# Side-chain swaps in a minibinder for spermidine/spermine N(1)-acetyltransferase

Target, spermidine/spermine N(1)-acetyltransferase from Halomonadaceae: MTVVFKACGPEDASTVAQVGRETYRQTFGPMNDEQIIMQYLDRAFDLDVVTKELGHPQSRFWLLEVDGHVAGYLKMNWGDAQTESREEDGIEIERIYLLKTFQGRGLGRMLFDQVMAVARSSGSHFVWLGVWENNHQAIGFYTSMGFEIMGTHDFHMGEVVDTDYIMRLTL

Starting binder, 70 residues: METEEEKRERLIREILALMKQHGVSEKARKKAKKAMENGEFTAEIKDIDDSEYLVVVVAGNTYYLLYREQ

This is the structural model for those sequences.
């Protein structure tokens, strides 16, 4: 099994948008109304939006490829690109996803190894992420990697208000 | 006795051979070779799930190449 993290440029925008839509749909689609999901996907993974994000000097995407097939992706932000202004000394994992058919193969540990390599080379003081409070499996994974819950924020999915934990790993 | 340059050249050849064994495309291997000859790479052995991987960062990519299996 050959695993590659490919750093993305603007030429990868279509692929990033496609895997972004599919991984989000696989993760959250069964639990939400189709119209709510489609509205989010049309906004978040619009090609122009993704292209703009790929051009941001303080944001970076990687495509995860397994034996030449796109298996998932990673988006990390720092500085002004971060989604929470209070985390200015940190580096954010905004998106970390595997396609369902690639889950359960130990790729999560390789994703985390990539995250830590990027984070340690960045000069940031900590890595942080937001995770839905009821995503107990993901919370367990991040806790086992040394992340701690440091706060919360509300997340709006249409009219539904959910709570995310802010989890942090000191570097 | 190998010089430091000879050791580096041997390491580059070994990395490229392992990349080929793992099905990394010729195009990607040519880019990696050029970058490695310019010293623009890192290589490190990491233990992941009881296996050793050669982890190579080169030409904008990170490769996890199975090196030894337990």
């Amino acid at each position: 099994m050959t695993v590659v993290f490919k750093a993305c440029g603007p030429e990868d925008a279509s692929t990033v948008a496609q895997v972004g839509r599919e991984t989000y749909r696989q993760t959250f689609g069964p639990m939400n109304d189709e119209q709510i999901i489609m509205q989010y996907l049309d906004r978040a993974f619009d090609l122009d939006v993704v292209t703009k994000e790929l051009g941001h000097p303080q944001s970076r995407f990687w495509l995860l490829e397994v034996d030449g097939h796109v298996a998932g992706y990673l988006k990390m932000n720092w500085g002004d690109a971060q989604t929470e202004s209070r985390e200015e000394d940190g580096i954010e994992i905004e998106r970390i996803y595997l396609l369902k058919t690639f889950q359960g193969r130990g790729l999560g540990r390789m994703l985390f190894d990539q995250v830590m390599a990027v984070a340690r080379s960045s000069g940031s003081h900590f890595v942080w992420l937001g995770v839905w409070e009821n995503n107990h499996q993901a919370i367990g994974f991040y806790t086992s990697m040394g992340f701690e819950i440091m706060g919360t924020h509300d997340f709006h999915m249409g009219e539904v208000v959910d709570t995310d934990y802010i989890m942090r790993l000191t570097l | 006795m190998e010089t430091e340059e000879e050791k580096r050249e041997r390491l580059i050849r070994e990395i490229l051979a392992l990349m080929k064994q793992h099905g990394v495309s010729e195009k990607a291997r040519k880019k990696a070779k050029k970058a490695m000859e310019n010293g623009e790479f890192t290589a490190e052995i990491k233990d992941i799930d009881d296996s050793e991987y050669l982890v190579v960062v080169v030409a904008g990519n990170t490769y996890y190449l199975l090196y030894r299996e337990q």

The site combines the target's N-terminal strand, T2 to A7, with a helix carrying R109, M110, D113 and Q114. Loop residues M1, R105 and G106 lie nearby.

The binder's third strand runs along the target strand, with backbone hydrogen bonds from binder T62 and Y64 to target F5 and V3. On the binder's first strand and adjoining loop, K46 and D49 form salt bridges with target D113 and R109. Binder I48 and Y53 lie against target M110.

All structures and outcomes here are computed, with each design judged at its modelled interface, and none is measured. Every swap is in the binder. Each mutant is built from and compared with the reference, the best design so far, which is initially the starting binder.

## N61Y/T62I/Y64M

What happens when three positions on the binder's third strand change together?

Prediction: N61Y/T62I/Y64M comes out far behind, and the reference stays.

The mutant cannot be placed reliably on the target. In the reference, N61 rests against target V4 and K6, T62 hydrogen-bonds to Q114, and Y64 contacts V3, F5, M110 and D113. Isoleucine lacks threonine's hydroxyl, and methionine replaces a flat ring with a flexible chain. Either loss could matter, as could the added bulk at 61.

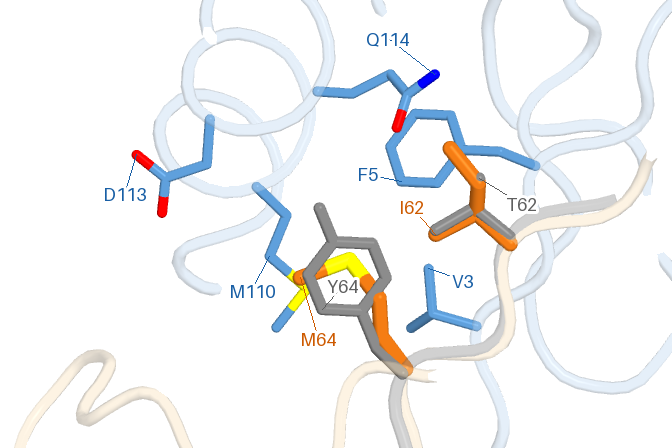
Binder swaps Y64M and T62I near target V3, F5, M110, D113 and Q114, with old side chains gray, new ones orange and target residues blue. Throughout, dashed lines are the polar contacts of just the one model drawn; the text follows the consensus of the predictions, so the two can differ.

## Y53V/N61E/T62Y

How does the binder fare with a smaller residue on its second strand, plus an acid and a ring on its third?

Prediction: Y53V/N61E/T62Y is expected to be a much weaker binder and is dropped.

Again, no dependable binding arrangement emerges. Valine may be too short to reach target M110 as Y53 does, and tyrosine may crowd the spot where T62 bonds to Q114. N61E also adds a charge beside target V4 and K6. These effects cannot be separated.

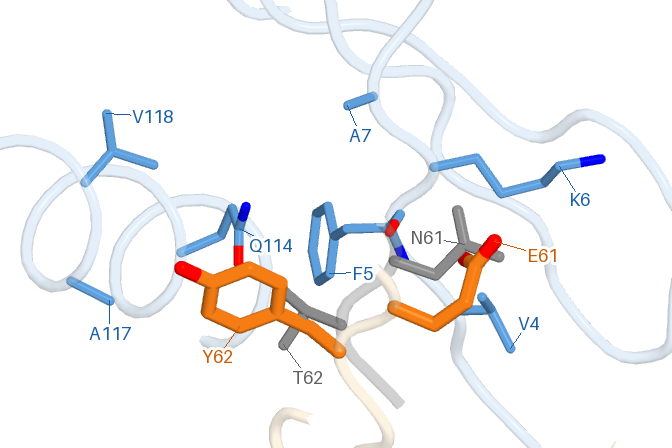
Binder swaps T62Y and N61E, with target V4, F5, K6, A7 and Q114 among the residues drawn.

## Y64W

What does a larger ring do at position 64 on the third strand?

Prediction: Y64W is predicted to stabilize the complex, and it becomes the reference.

Tryptophan keeps the backbone bond to target V3 and the contacts with V3, F5, M110 and D113. It gives up tyrosine's hydrogen bonds to D113 and the Q114 backbone, which suggests that covering this largely nonpolar patch is worth more than those bonds.

Nearby, binder T62 now leans on target F5, and N61 replaces G60 in bonding to the A7 backbone. Binder N61 loses its contact with target V4, and D49 with R109.

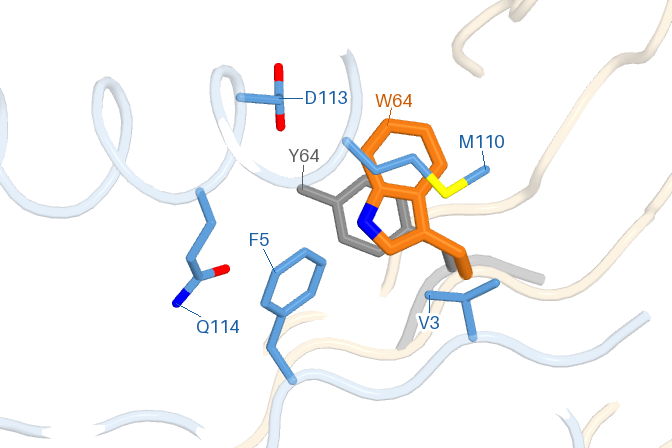
Binder swap Y64W among target V3, F5, M110, D113 and Q114.

## L65Q

Can the next residue along the strand be polar?

Prediction: L65Q is predicted to be very damaging, so the reference keeps its leucine.

L65 only grazes target T2, yet the mutant has no trustworthy placement. So small a contact does not explain the result. Leucine may support the binder's own fold, holding the strand in position for pairing.

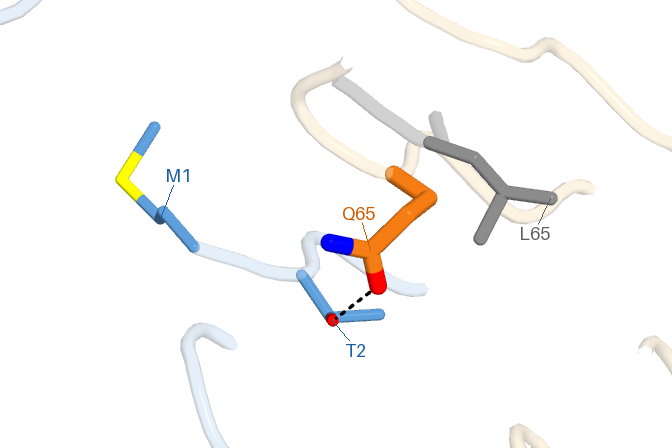
Binder swap L65Q beside target M1 and T2.

## D47E/D49E/Y53W

What follows from lengthening two acids, on the first strand and its loop, and enlarging the ring at 53?

Prediction: D47E/D49E/Y53W comes out ahead and is the new reference, with all three swaps carried forward.

In the outgoing reference, Y53 touches target M1 and M110. W53 reaches V3 as well. Position 47 has no lasting target contact before or after, while 49 goes from none to brushing R105 and G106.

The pairing also extends, as binder L66 gains a backbone bond with target M1 and L65 settles against T2. Binder H22 trades side-chain contact with T2 for a bond to the M1 backbone. Wider nonpolar coverage by W53 is a plausible cause, but no mutant isolates it.

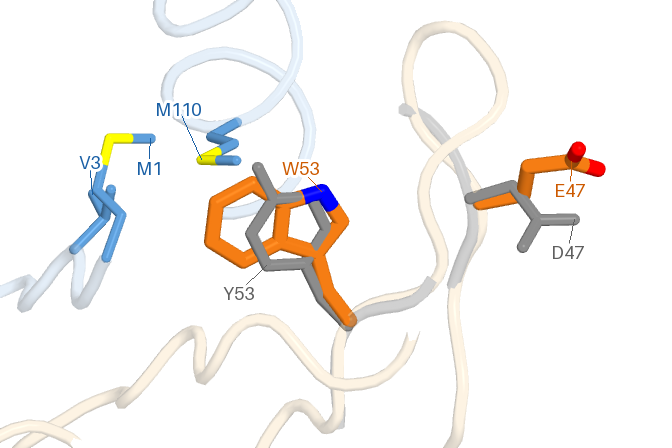
Binder swaps Y53W and D47E, shown with target M1, V3 and M110.

## H22S/W53F/W64N

What if both tryptophans shrink, along with H22 on the binder's first helix?

Prediction: H22S/W53F/W64N is predicted to destabilize the complex severely and is set aside.

F53 no longer reaches target V3. N64 keeps the strand pairing and adds a bond to the V3 backbone, but loses F5 and D113. S22 touches T2 and gives up histidine's contacts with M1. Binder K46 and I48 also lose packing against the target helix. The extra hydrogen bond apparently cannot offset so much lost surface.

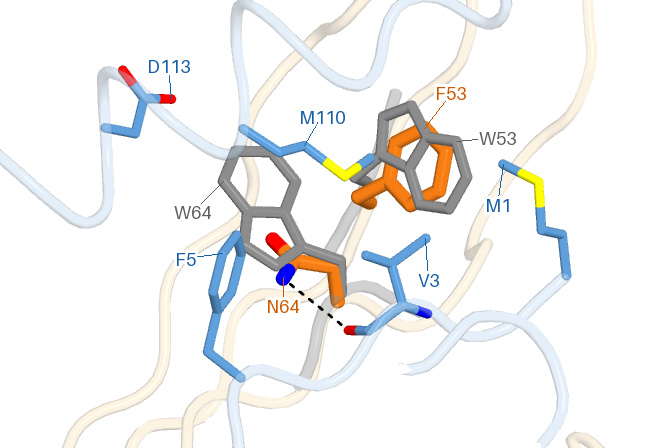
Binder swaps W64N and W53F near target M1, V3, F5, M110 and D113.

## W64A/L65K/L66Y

How does a run of alanine, lysine and tyrosine suit the third strand?

Prediction: W64A/L65K/L66Y is predicted to be very harmful, and the reference is unchanged.

No credible docked structure results. Alanine removes the ring that spans target V3, F5, M110 and D113, and lysine puts a charge where L65 meets T2. Both are likely costs. The effect of tyrosine at 66, whose backbone pairs with M1 in the reference, is unresolved.

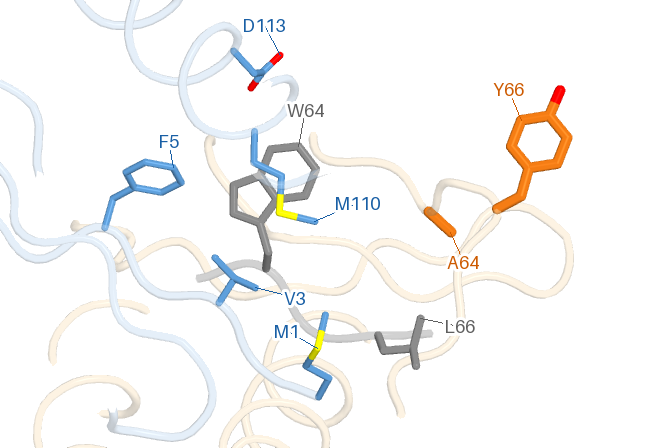
Binder swaps W64A and L66Y, overlaid on the reference pose, with target M1, V3, F5, M110 and D113.

## T62V/W64D/L65I

What about an acid at 64, with branched nonpolar residues at 62 and 65?

Prediction: T62V/W64D/L65I falls far behind and is discarded.

Its position on the target is uncertain. Aspartate would bring negative charge into a greasy patch next to target D113, itself an acid. Valine cannot make T62's side-chain bond to Q114, and isoleucine reshapes the residue facing T2. Aspartate is the most obvious chemical mismatch, though it is not tested alone.

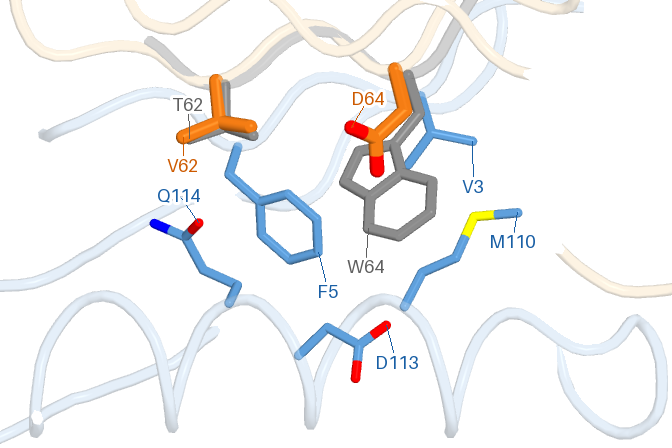
Binder swaps W64D and T62V near target V3, F5, M110, D113 and Q114.

## H22L/K46I/L65Q

What happens when 22 and 46 turn nonpolar while 65 turns polar?

Prediction: H22L/K46I/L65Q is expected to bind far more weakly, so the reference holds.

The model finds no convincing fit. Leucine cannot reproduce H22's bond to the target M1 backbone, and isoleucine cannot form K46's salt bridge with D113. However, L65Q alone is highly damaging in the earlier prediction, so this mutant says little about the other two swaps.

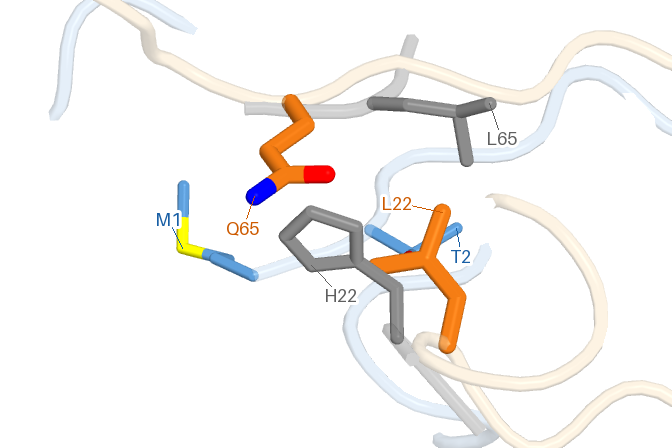
Binder swaps H22L and L65Q, overlaid on the reference pose, beside target M1 and T2.

## K46L/E49Q/T62V

Can the binder do without two charges and a hydroxyl?

Prediction: K46L/E49Q/T62V is predicted to be strongly destabilizing and is not kept.

This mutant also lacks a reliable pose. E49 only skims target R105 and G106, whereas K46 pairs with D113 and T62 bonds to Q114. Valine is about the size of threonine but has no hydroxyl. The result suggests that the polar links to the target helix matter, without showing which matters more.

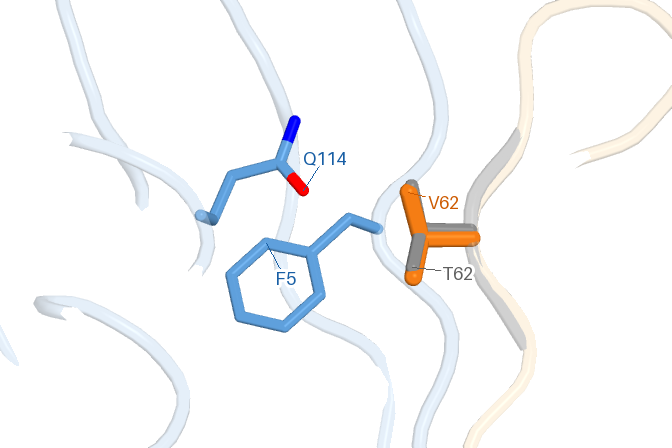
Binder swap T62V beside target F5 and Q114.

## L11A/H22T/K27E

What do two smaller residues on the first helix and a charge reversal on the second do?

Prediction: L11A/H22T/K27E is predicted to be advantageous and takes over as the reference.

Positions 11 and 27 make no persistent target contact in either form. T22 loses histidine's bond to the target M1 backbone, but still lies against M1, keeps its backbone bond to T2 and adds another hydrogen bond to T2. Binder V24 gains contact with T2, and N61 with K6.

A compact polar side chain may fit the target's N-terminus well, although the other swaps could contribute through the fold.

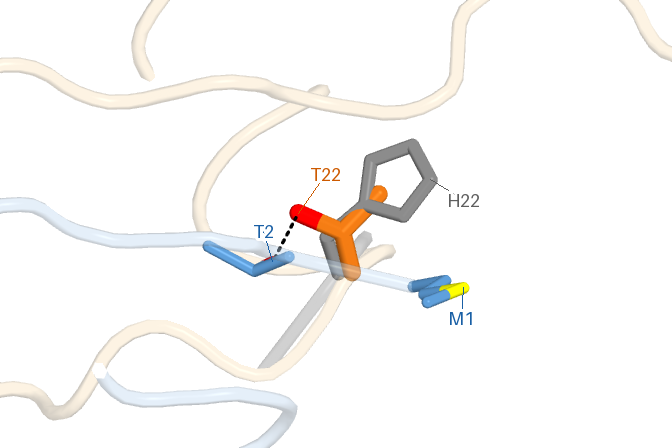
Binder swap H22T beside target M1 and T2.

## L66D

How does an acid fare at position 66 of the third strand?

Prediction: L66D comes out behind, and leucine stays.

The backbone bond with target M1 survives, but leucine's packing against that methionine is gone. Binder V24 also loses target T2, and W53 loses V3. A short, charged side chain probably makes a poor partner for methionine.

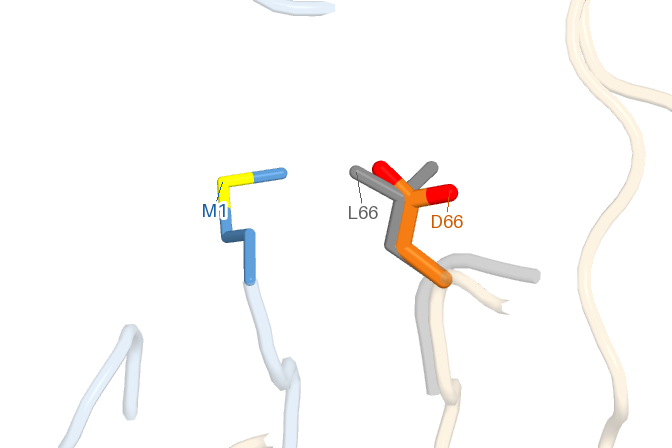
Binder swap L66D next to target M1.

## W64I

Can an aliphatic side chain stand in for the ring at 64?

Prediction: W64I is expected to be a much weaker binder, and the reference is retained.

Isoleucine keeps the backbone pairing and touches target V3, F5 and M110, but falls short of D113. Binder K46, V24 and W53 lose packing with D113, T2 and V3 respectively, while E49 gains G106. Being nonpolar seems insufficient here without breadth and reach.

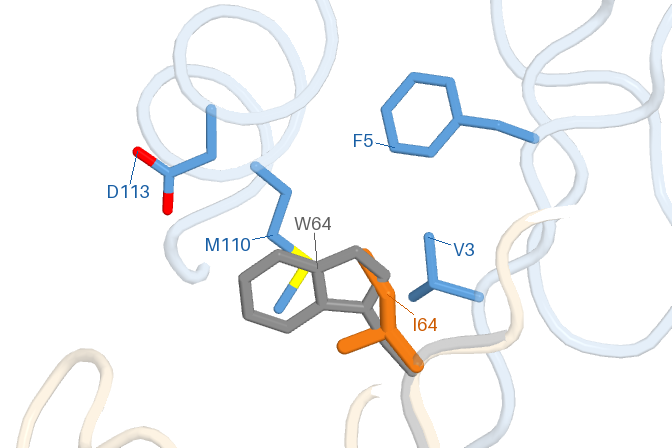
Binder swap W64I among target V3, F5, M110 and D113.

## W64F

Does a smaller aromatic ring serve at 64?

Prediction: W64F is predicted to be harmful, though less so than W64I, and tryptophan stays.

Phenylalanine pairs with target V3 and contacts V3, F5 and M110. Like isoleucine, it misses D113, and K46 loses its packing there too. The contacts of binder V24 and W53 survive, however, so a flat ring may preserve more of the surrounding fit.

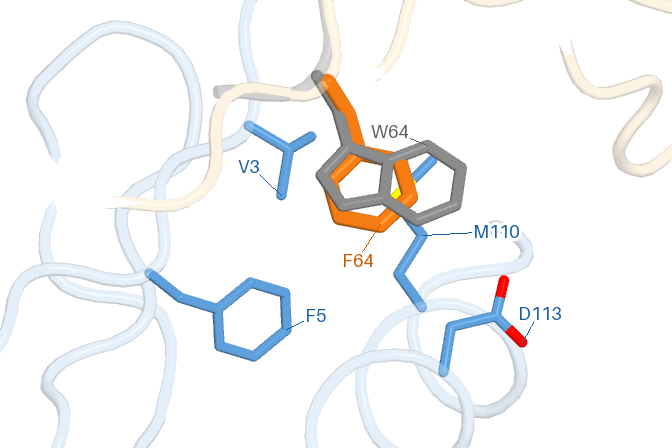
Binder swap W64F among target V3, F5, M110 and D113.

## T22H/W53Y/W64Y

What if three positions return to their starting residues?

Prediction: T22H/W53Y/W64Y ends up far behind and is not adopted.

Y64 regains its hydrogen bond to target D113, and G60 again pairs with A7 in place of N61. However, Y53 keeps only M110, and H22 only its backbone bond to T2. Binder V24 loses target T2, and T62 loses packing with F5. The swaps remaining at 11, 27, 47 and 49 do not compensate, which points to the joint importance of 22, 53 and 64.

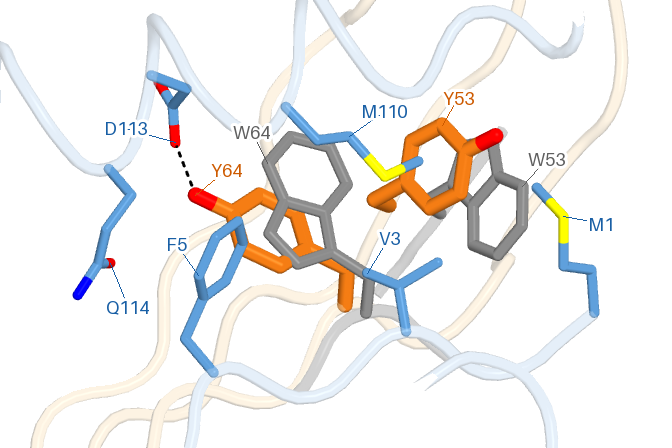
Binder swaps W64Y and W53Y with target M1, V3, F5, M110, D113 and Q114.

## L66F

How does an aromatic ring fare at 66?

Prediction: L66F is predicted to be tolerated, with essentially no change, so the reference keeps leucine.

Phenylalanine preserves both the backbone bond and the packing with target M1. Taken with L66D, this suggests that the position favors a nonpolar side chain but gains nothing from the larger ring.

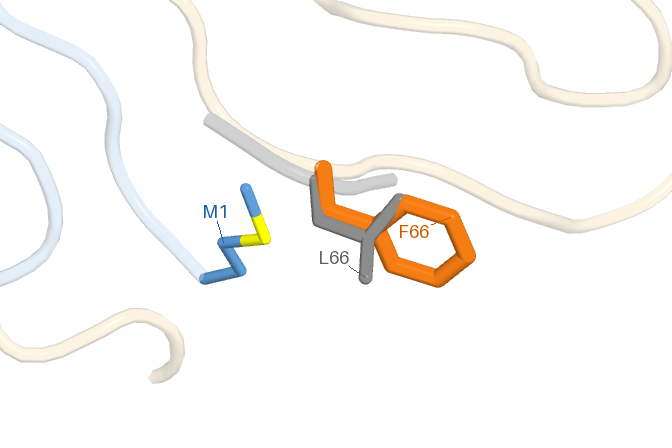
Binder swap L66F next to target M1.

## The resulting design

The best design carries L11A/H22T/K27E/D47E/D49E/Y53W/Y64W. It comes out far ahead of the starting binder in the prediction, with a confidently modelled interface.

Final sequence: METEEEKRERAIREILALMKQTGVSEEARKKAKKAMENGEFTAEIKEIEDSEWLVVVVAGNTYWLLYREQ

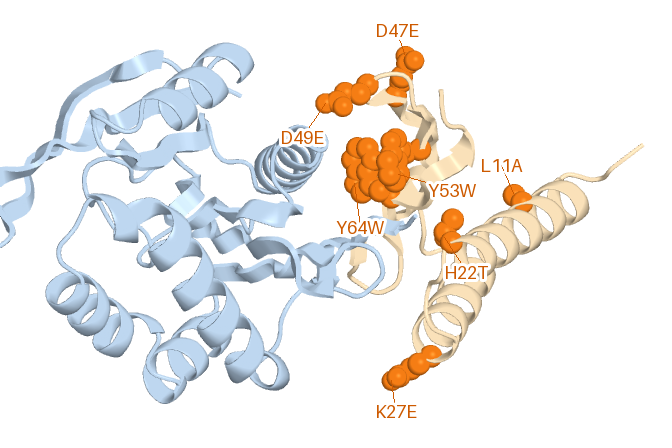
The whole final complex, with the target pale blue, the binder pale orange and side chains that differ from the start as orange spheres.

## What this target wants

The predictions favor a binder strand that pairs through positions 62, 64 and 66 with the backbone of target F5, V3 and M1. The clearest side-chain preference is tryptophan at 64, spanning target V3, F5, M110 and D113. Tyrosine and phenylalanine do less well, and isoleucine does much worse. Leucine is favored at 65, and either leucine or phenylalanine at 66.

Evidence from combined swaps also supports binder W53 over target M1, V3 and M110, T22 beside M1 and T2, and the polar links from K46 to D113 and from T62 to Q114.

The predictions argue against small or charged residues at 64, glutamine at 65, aspartate at 66, and giving up broad nonpolar contact to gain a hydrogen bond.